Fitting a minibinder to a cyclic diguanosine monophosphate-binding protein

A leucine sits just where a strand and a short loop give way to a helix in our target, a cyclic diguanosine monophosphate-binding protein. The site around it mixes hydrophobic side chains with charged ones, and our starting point is a 91-residue minibinder placed against it.

Target: MSQQPAERRRFTRIAFDARTELGQGQSIWPVKLIDLSLKGLLIERPEPWLGDAQQDFSVEIHLTDEVEIKMDVQLTHQERGQLGFVCRHISLESIERLRRLIEFNLGDPQELERELGALIEV

Starting binder: NTREYLEEFVEIMVKVVENSDPEDAEDDFKREIKENPELYEFFMEQTGEDEEEVYRLLVEVFNEFRRSYEKNNGEVDFEDLMIFVYFKFIQ

Computed backbone of the complex, before any changes:
Amino acid sequence: MSQQPAERRRFTRIAFDARTELGQGQSIWPVKLIDLSLKGLLIERPEPWLGDAQQDFSVEIHLTDEVEIKMDVQLTHQERGQLGFVCRHISLESIERLRRLIEFNLGDPQELERELGALIEV
Amino acid sequence: NTREYLEEFVEIMVKVVENSDPEDAEDDFKREIKENPELYEFFMEQTGEDEEEVYRLLVEVFNEFRRSYEKNNGEVDFEDLMIFVYFKFIQ
């Protein structure tokens, strides 16, 4: 695959298995989290699936019974039974948790700092 | 550029909470942002919202920061604030 280094920005996706719930209005779907990054997440499509792709969703990723990451997300792609979302809104508390989670899973603080810089510099 | 405007806004928020009594902080913040029309213009461009809505959003972000600042005994990571403001206004 050809690469465009001057314009290409990438966010490392971490494979992370945690109890995850996707919500919209009164609907709540327990979902399988496939991966997670600073920009968003990928999940397996739940069955049955009645989400409205034109409206935002909420996501709760439970790190422990008492600690969670909460995000408002927008569905951006669907492929082969998977749903891809980008983060639209996230609380400061959840940002701290997400950043620490990714940092822990990457094991390289320099790589995380580059990704944070890339996020902000868009 | 985008980073510079976000840094300026975050710096204003931090300056206010570090230098203001808690009971005065929101009013001090409002005064500081009123003196920075370039920030209003930048955030209006990024969000597509009018000045009144942008003002409301800036105050809302400041108050969420204040709650975190107080909850964490004055310890809030600058980079976390940058990310928070980014998602609020740029996304």

That leucine is the target's L92. Its helix also carries E93, I95, E96 and R99, while another helical stretch supplies E113, L116, L119 and I120. The binder meets them mostly with its fourth and fifth helices. Every structure here, and every rise, fall or tie in binding, is a computational estimate rather than a measurement. Each mutant is built on the best design so far, the reference, and compared with it.

With M to F at position 82, the predicted interaction with the target suffers. Both side chains lie against the target's I120 from the binder's fifth helix, so the ring finds no new partner. Binder S68 and N72 even gain hydrogen bonds to the target's E96, leaving the loss unexplained by the contacts.

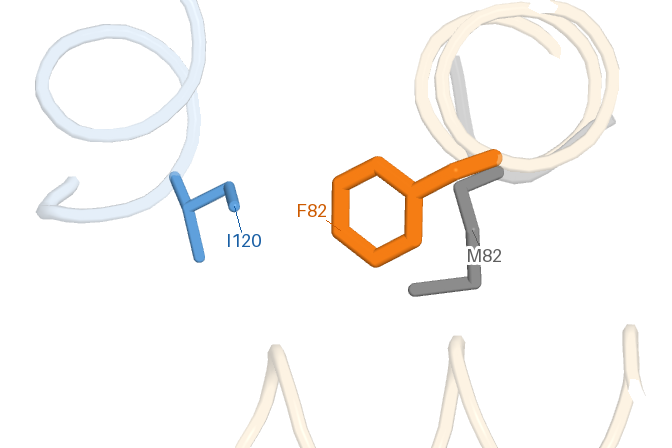
M to F at position 82 beside the target's I120, with the old side chain gray, the new one orange and target residues blue. Each close-up shows one of several predicted models, with close polar atoms joined by dashes; the text goes by what most predictions agree on, which may be fewer bonds.

Put simply, D to E at position 80 plus L to Y at position 81 makes the binder stick far less tightly in the prediction. In the reference, binder D80 forms a salt bridge with the target's R99 and nestles against I95 and E96, while binder L81 touches the target's L92. The mutant has no reliable modelled placement. Enlarging both neighbors may crowd the helix, but their effects cannot be separated.

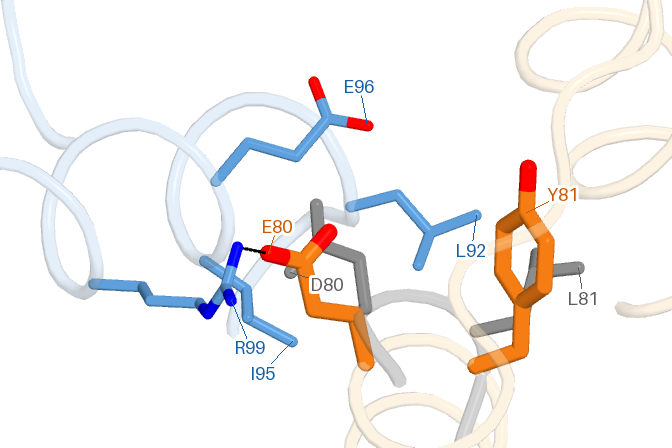
D to E at position 80 and L to Y at position 81, with the target's L92, I95, E96 and R99.

Engineered into the reference, L to F at position 81 and K to M at position 88 are predicted to loosen binding. The first replaces the leucine beside the target's L92 with a rigid ring, and the second removes a charge that only grazes the target's H89. The docking is again uncertain, so neither new side chain has contacts we can trust.

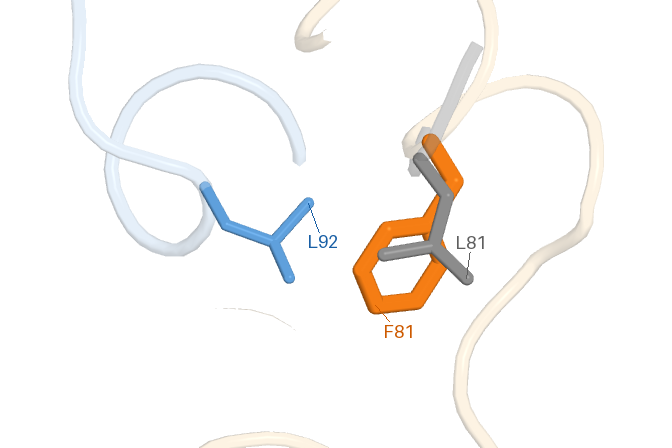
L to F at position 81, next to the target's L92.

What S to H at position 68 produces is tighter predicted binding. The small serine on the binder's fourth helix touches only the target's L92. Histidine keeps that contact, extends to E93 and makes a hydrogen bond with E96. A polar ring probably suits this spot because it can cover a leucine while pairing with a nearby acid. This mutant becomes the reference.

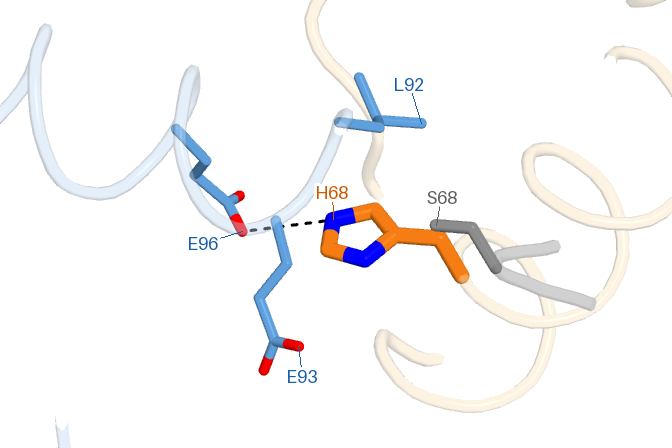
S to H at position 68, with the target's L92, E93 and E96.

For F to I at position 84, the prediction is a large loss of affinity. From the fifth helix, the phenylalanine spans the target's S91, L92 and I95, whereas isoleucine reaches only L92. Both are hydrophobic, so shape is the likelier problem: isoleucine branches right next to the backbone and seems unable to extend toward I95.

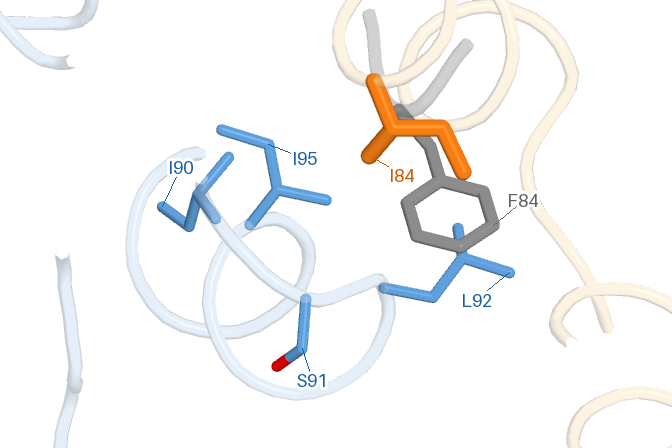
F to I at position 84, with the target's I90, S91, L92 and I95.

With D to E at position 77 and Q to N at position 91, the modelled interaction benefits. Binder E77, in the loop before the fifth helix, still touches the target's R99 but gives up the aspartate's salt bridge. At the binder's tail, N91 keeps the hydrogen bond to the backbone of the target's C87 and adds bonding to both backbone and side chain of R88. The shorter amide may fit this strand better.

Elsewhere, binder R3 gains a salt bridge with the target's E113, and binder L6 and M82 settle against the target's I120 and L116, respectively. Neither substitution can claim the gain alone, and both pass into the new reference.

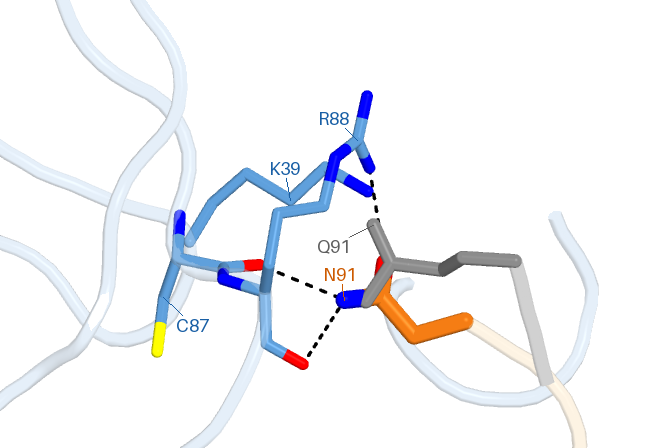
Q to N at position 91, with the target's K39, C87 and R88.

Changing R to N at position 3 makes the binder stick less tightly, as computed. The arginine on the first helix loses its salt bridge with the target's E113, and asparagine merely brushes I120 and E121. Binder L6 also slips off the target's I120. A short side chain may simply offer too little contact at this edge of the site.

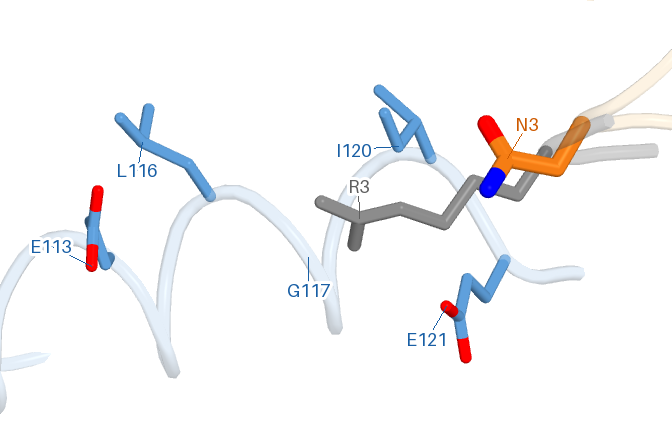
R to N at position 3, with the target's E113, L116, G117, I120 and E121.

Introduced together, M to F at position 82 and Y to W at position 86 roughly preserve predicted binding. Binder W86 does what the tyrosine does, covering the target's L119 and I120 and hydrogen bonding to the backbone of L119. Position 82 switches from the target's L116 to I120, while binder L6 loses the target's I120 and binder F87 loses L119. The added bulk appears to rearrange contacts without profit, and the reference stands.

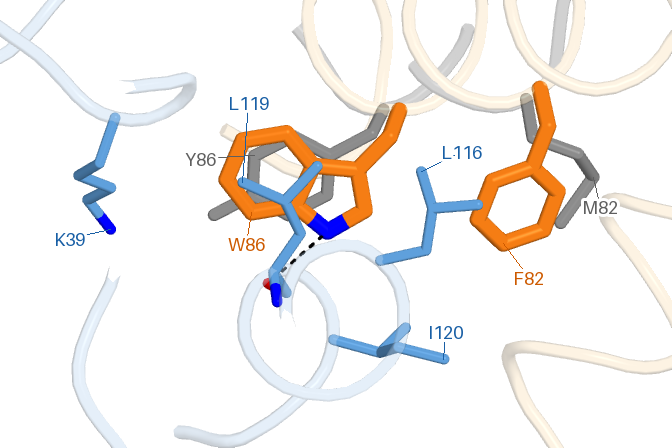
Y to W at position 86 and M to F at position 82, with the target's K39, L116, L119 and I120.

What I to W at position 83 and F to R at position 84 produce is essentially unaltered binding in the model. Binder W83 keeps the target's I95 and L116 and spreads to L38, E115 and L119. Binder R84 retains the phenylalanine's partners, presumably through its long carbon chain, and hydrogen bonds to the target's H89. Other contacts appear too, but binder Y86 loses its hydrogen bond to the target's L119, and binder F87 loses touch with that leucine. Gains and losses may cancel, and the pair is not kept.

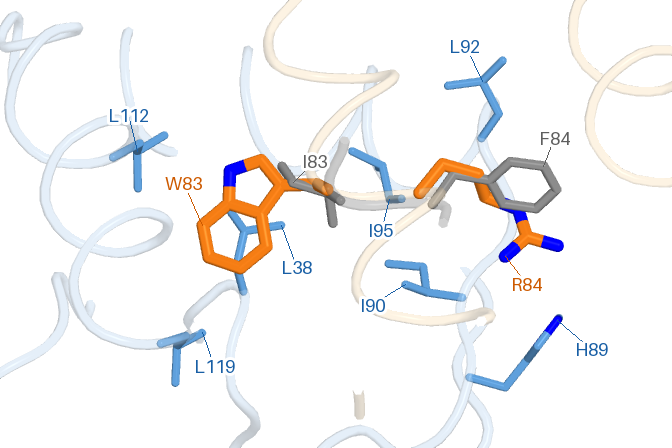
I to W at position 83 and F to R at position 84, with target residues including L38, H89, L92, I95 and L119.

For R to K at position 3 with F to E at position 87, predicted affinity falls sharply. Lysine retains the charge that pairs with the target's E113. Glutamate, however, puts a charge where the binder's ring rests on the target's C87, I90 and L119. Burying an acid there is the likelier cost, though the mutant cannot be placed with confidence and neither change is tested alone.

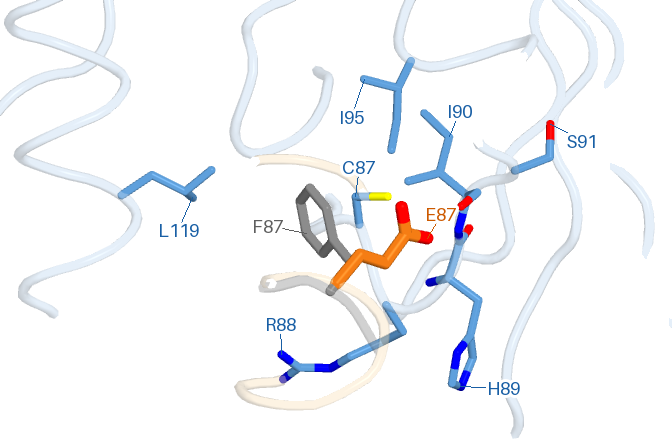
F to E at position 87, with the mutant overlaid on the reference's pose near the target's C87, I90 and L119.

With M to E at position 82 and F to K at position 87, the computed interaction suffers badly. Charges replace both the methionine against the target's L116 and the ring against C87, I90 and L119, and no dependable binding arrangement emerges. Mutants with either charge at position 87 have now fared poorly, which suggests that this patch prefers a hydrophobic partner, although each carries a second substitution.

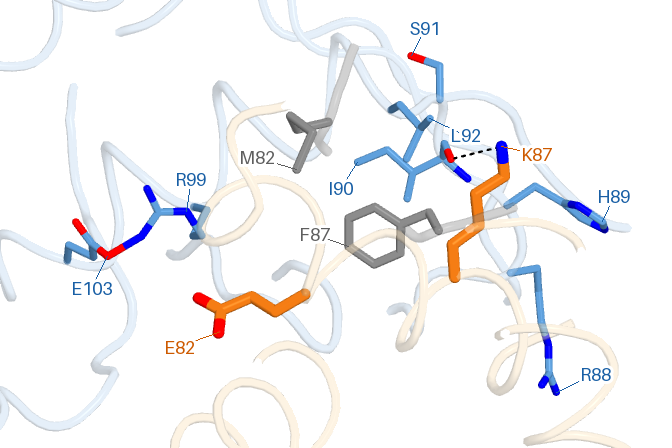
F to K at position 87 and M to E at position 82, with target residues including I90, L92 and R99.

Together, E to A at position 75 and L to V at position 81 are expected to make the binder stick less tightly. Position 75, in a binder loop, hardly meets the target's E96 before or after. Valine at 81 almost loses the target's L92, and binder L6 and M82 lose their hydrophobic contacts too. The shorter reach of valine is a plausible cause, though it is not isolated.

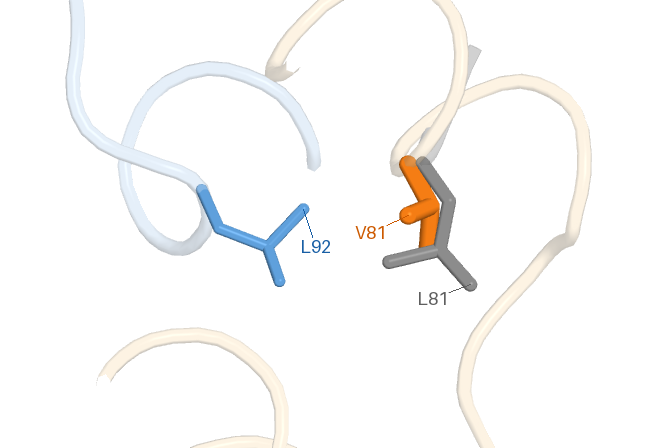
L to V at position 81, beside the target's L92.

Engineered into the reference alone, D to E at position 80 greatly loosens predicted binding. Glutamate still touches the target's I95, E96 and R99, keeps the salt bridge with R99, and even escapes the close approach of like charges with E96. The contacts do not explain the drop. Perhaps the extra carbon fits poorly here, which would also agree with the earlier mutant carrying E80.

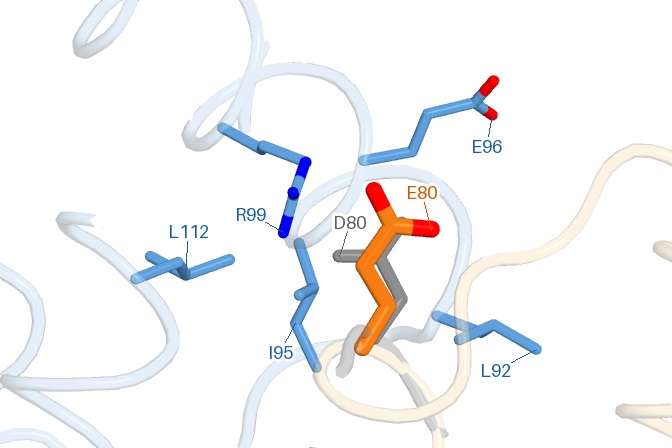
D to E at position 80, with the target's L92, I95, E96, R99 and L112.

What Y to W at position 86 and N to Y at position 91 produce is weaker modelled binding. Binder W86 again reproduces the tyrosine's contacts. Binder Y91 leans on the target's R88 but forfeits the hydrogen bonds to C87 and R88, and binder R3, L6 and M82 lose their partners. Since W86 also appears in a neutral mutant, suspicion falls on the missing amide at the tail.

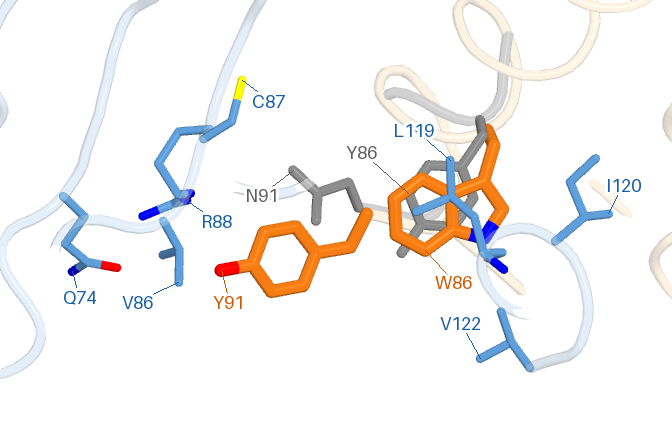
Y to W at position 86 and N to Y at position 91, with target residues including C87, R88, L119 and I120.

For D to V at position 80 with F to I at position 84, the prediction is a steep affinity loss. Valine cannot form the salt bridge with the target's R99, and isoleucine at 84 is already costly alone. The binder's position is too uncertain to show new contacts, and valine's share of the damage is unknown.

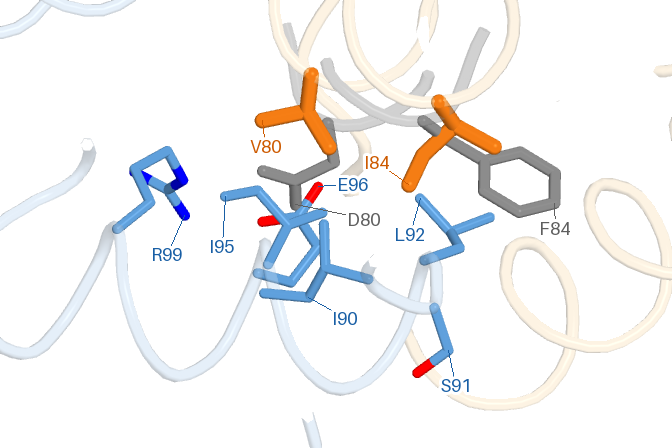
D to V at position 80 and F to I at position 84, with target residues including L92, I95, E96 and R99.

With F to L at position 84 and K to R at position 88, the predicted interaction benefits. Binder L84 lets go of the target's S91 but holds both L92 and I95, perhaps because leucine branches farther out than isoleucine. Where lysine has no lasting contact, binder R88 lies against the target's H89 and hydrogen bonds to it and to the backbone of I90. Binder E64 also gains packing against the target's L92, and binder N72 bonds to the target's E96. Arginine's broad, donor-rich tip plausibly helps, but the credit belongs to the pair, which forms the new reference.

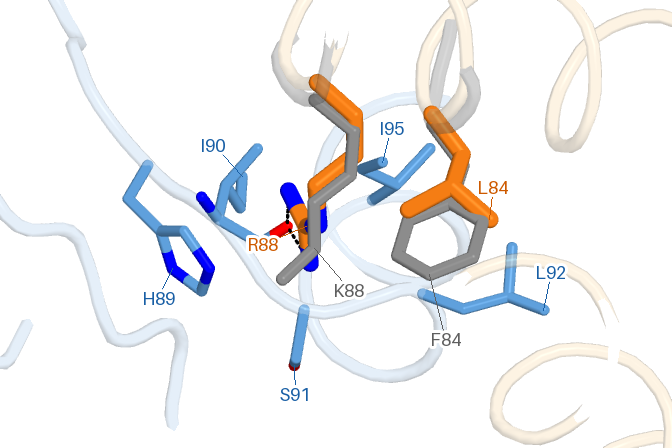
F to L at position 84 and K to R at position 88, with the target's H89, I90, S91, L92 and I95.

Put simply, R to Y at position 3 with V to A at position 10 leaves the binder sticking about as before in the prediction. Binder Y3 trades the salt bridge with the target's E113 for contact with I120, while position 10 stays clear of the target. The salt bridge seems replaceable when a large side chain finds another partner. The reference is unchanged.

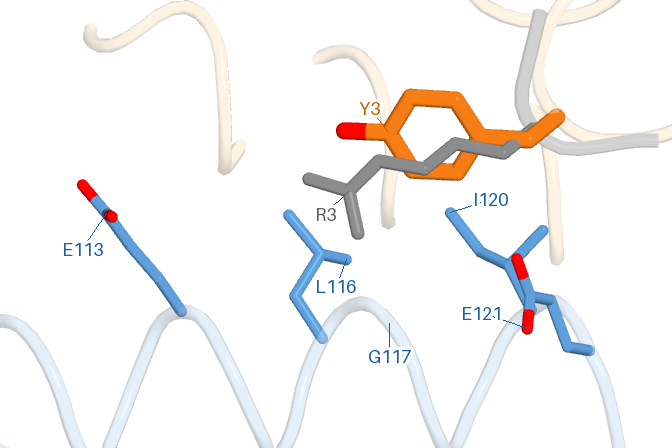
R to Y at position 3, with the target's E113, L116, G117, I120 and E121.

The best design overall carries S to H at position 68, D to E at position 77, F to L at position 84, K to R at position 88 and Q to N at position 91. It is predicted to bind far better than the start, with a confidently modelled interface.

Final binder: NTREYLEEFVEIMVKVVENSDPEDAEDDFKREIKENPELYEFFMEQTGEDEEEVYRLLVEVFNEFRRHYEKNNGEVEFEDLMILVYFRFIN

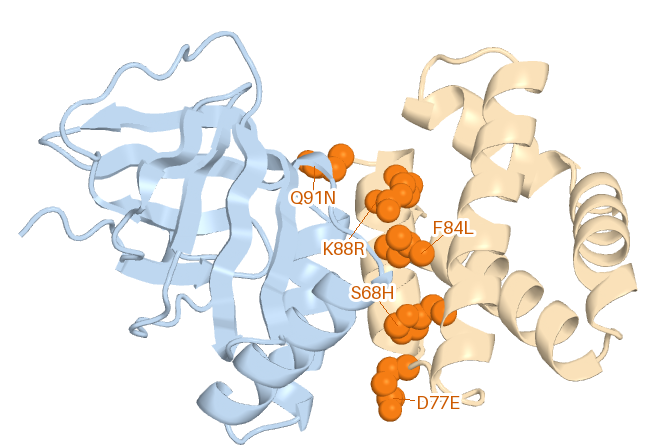
The final complex, with the target pale blue, the binder pale orange and the side chains that differ from the start as orange spheres.

For this target, the predictions favor a hydrophobic helix face bordered by polar contacts. Binder L81 and L84 cover the target's L92, with position 84 needing to reach I95 as well. Binder M82, I83, Y86 and F87 cover the surface running from the target's I90 and I95 to L116, L119 and I120. Around that core, the favored design has a short acid at 80 for the target's R99, histidine at 68 for E96, arginine at 88 for H89 and the I90 backbone, and a small amide at 91 for C87 and R88. Position 3 appears to want a large side chain that reaches the target's E113 or I120.

The predictions argue most clearly against glutamate at 80 and isoleucine at 84, and more mildly against asparagine at 3. Paired substitutions also warn against charges at 87, aromatic rings or valine at 81, and tyrosine at 91, while extra bulk at 82, 83 or 86 brings no computed gain. Even a conservative substitution deserves checking here, because length and branching can matter as much as chemical class.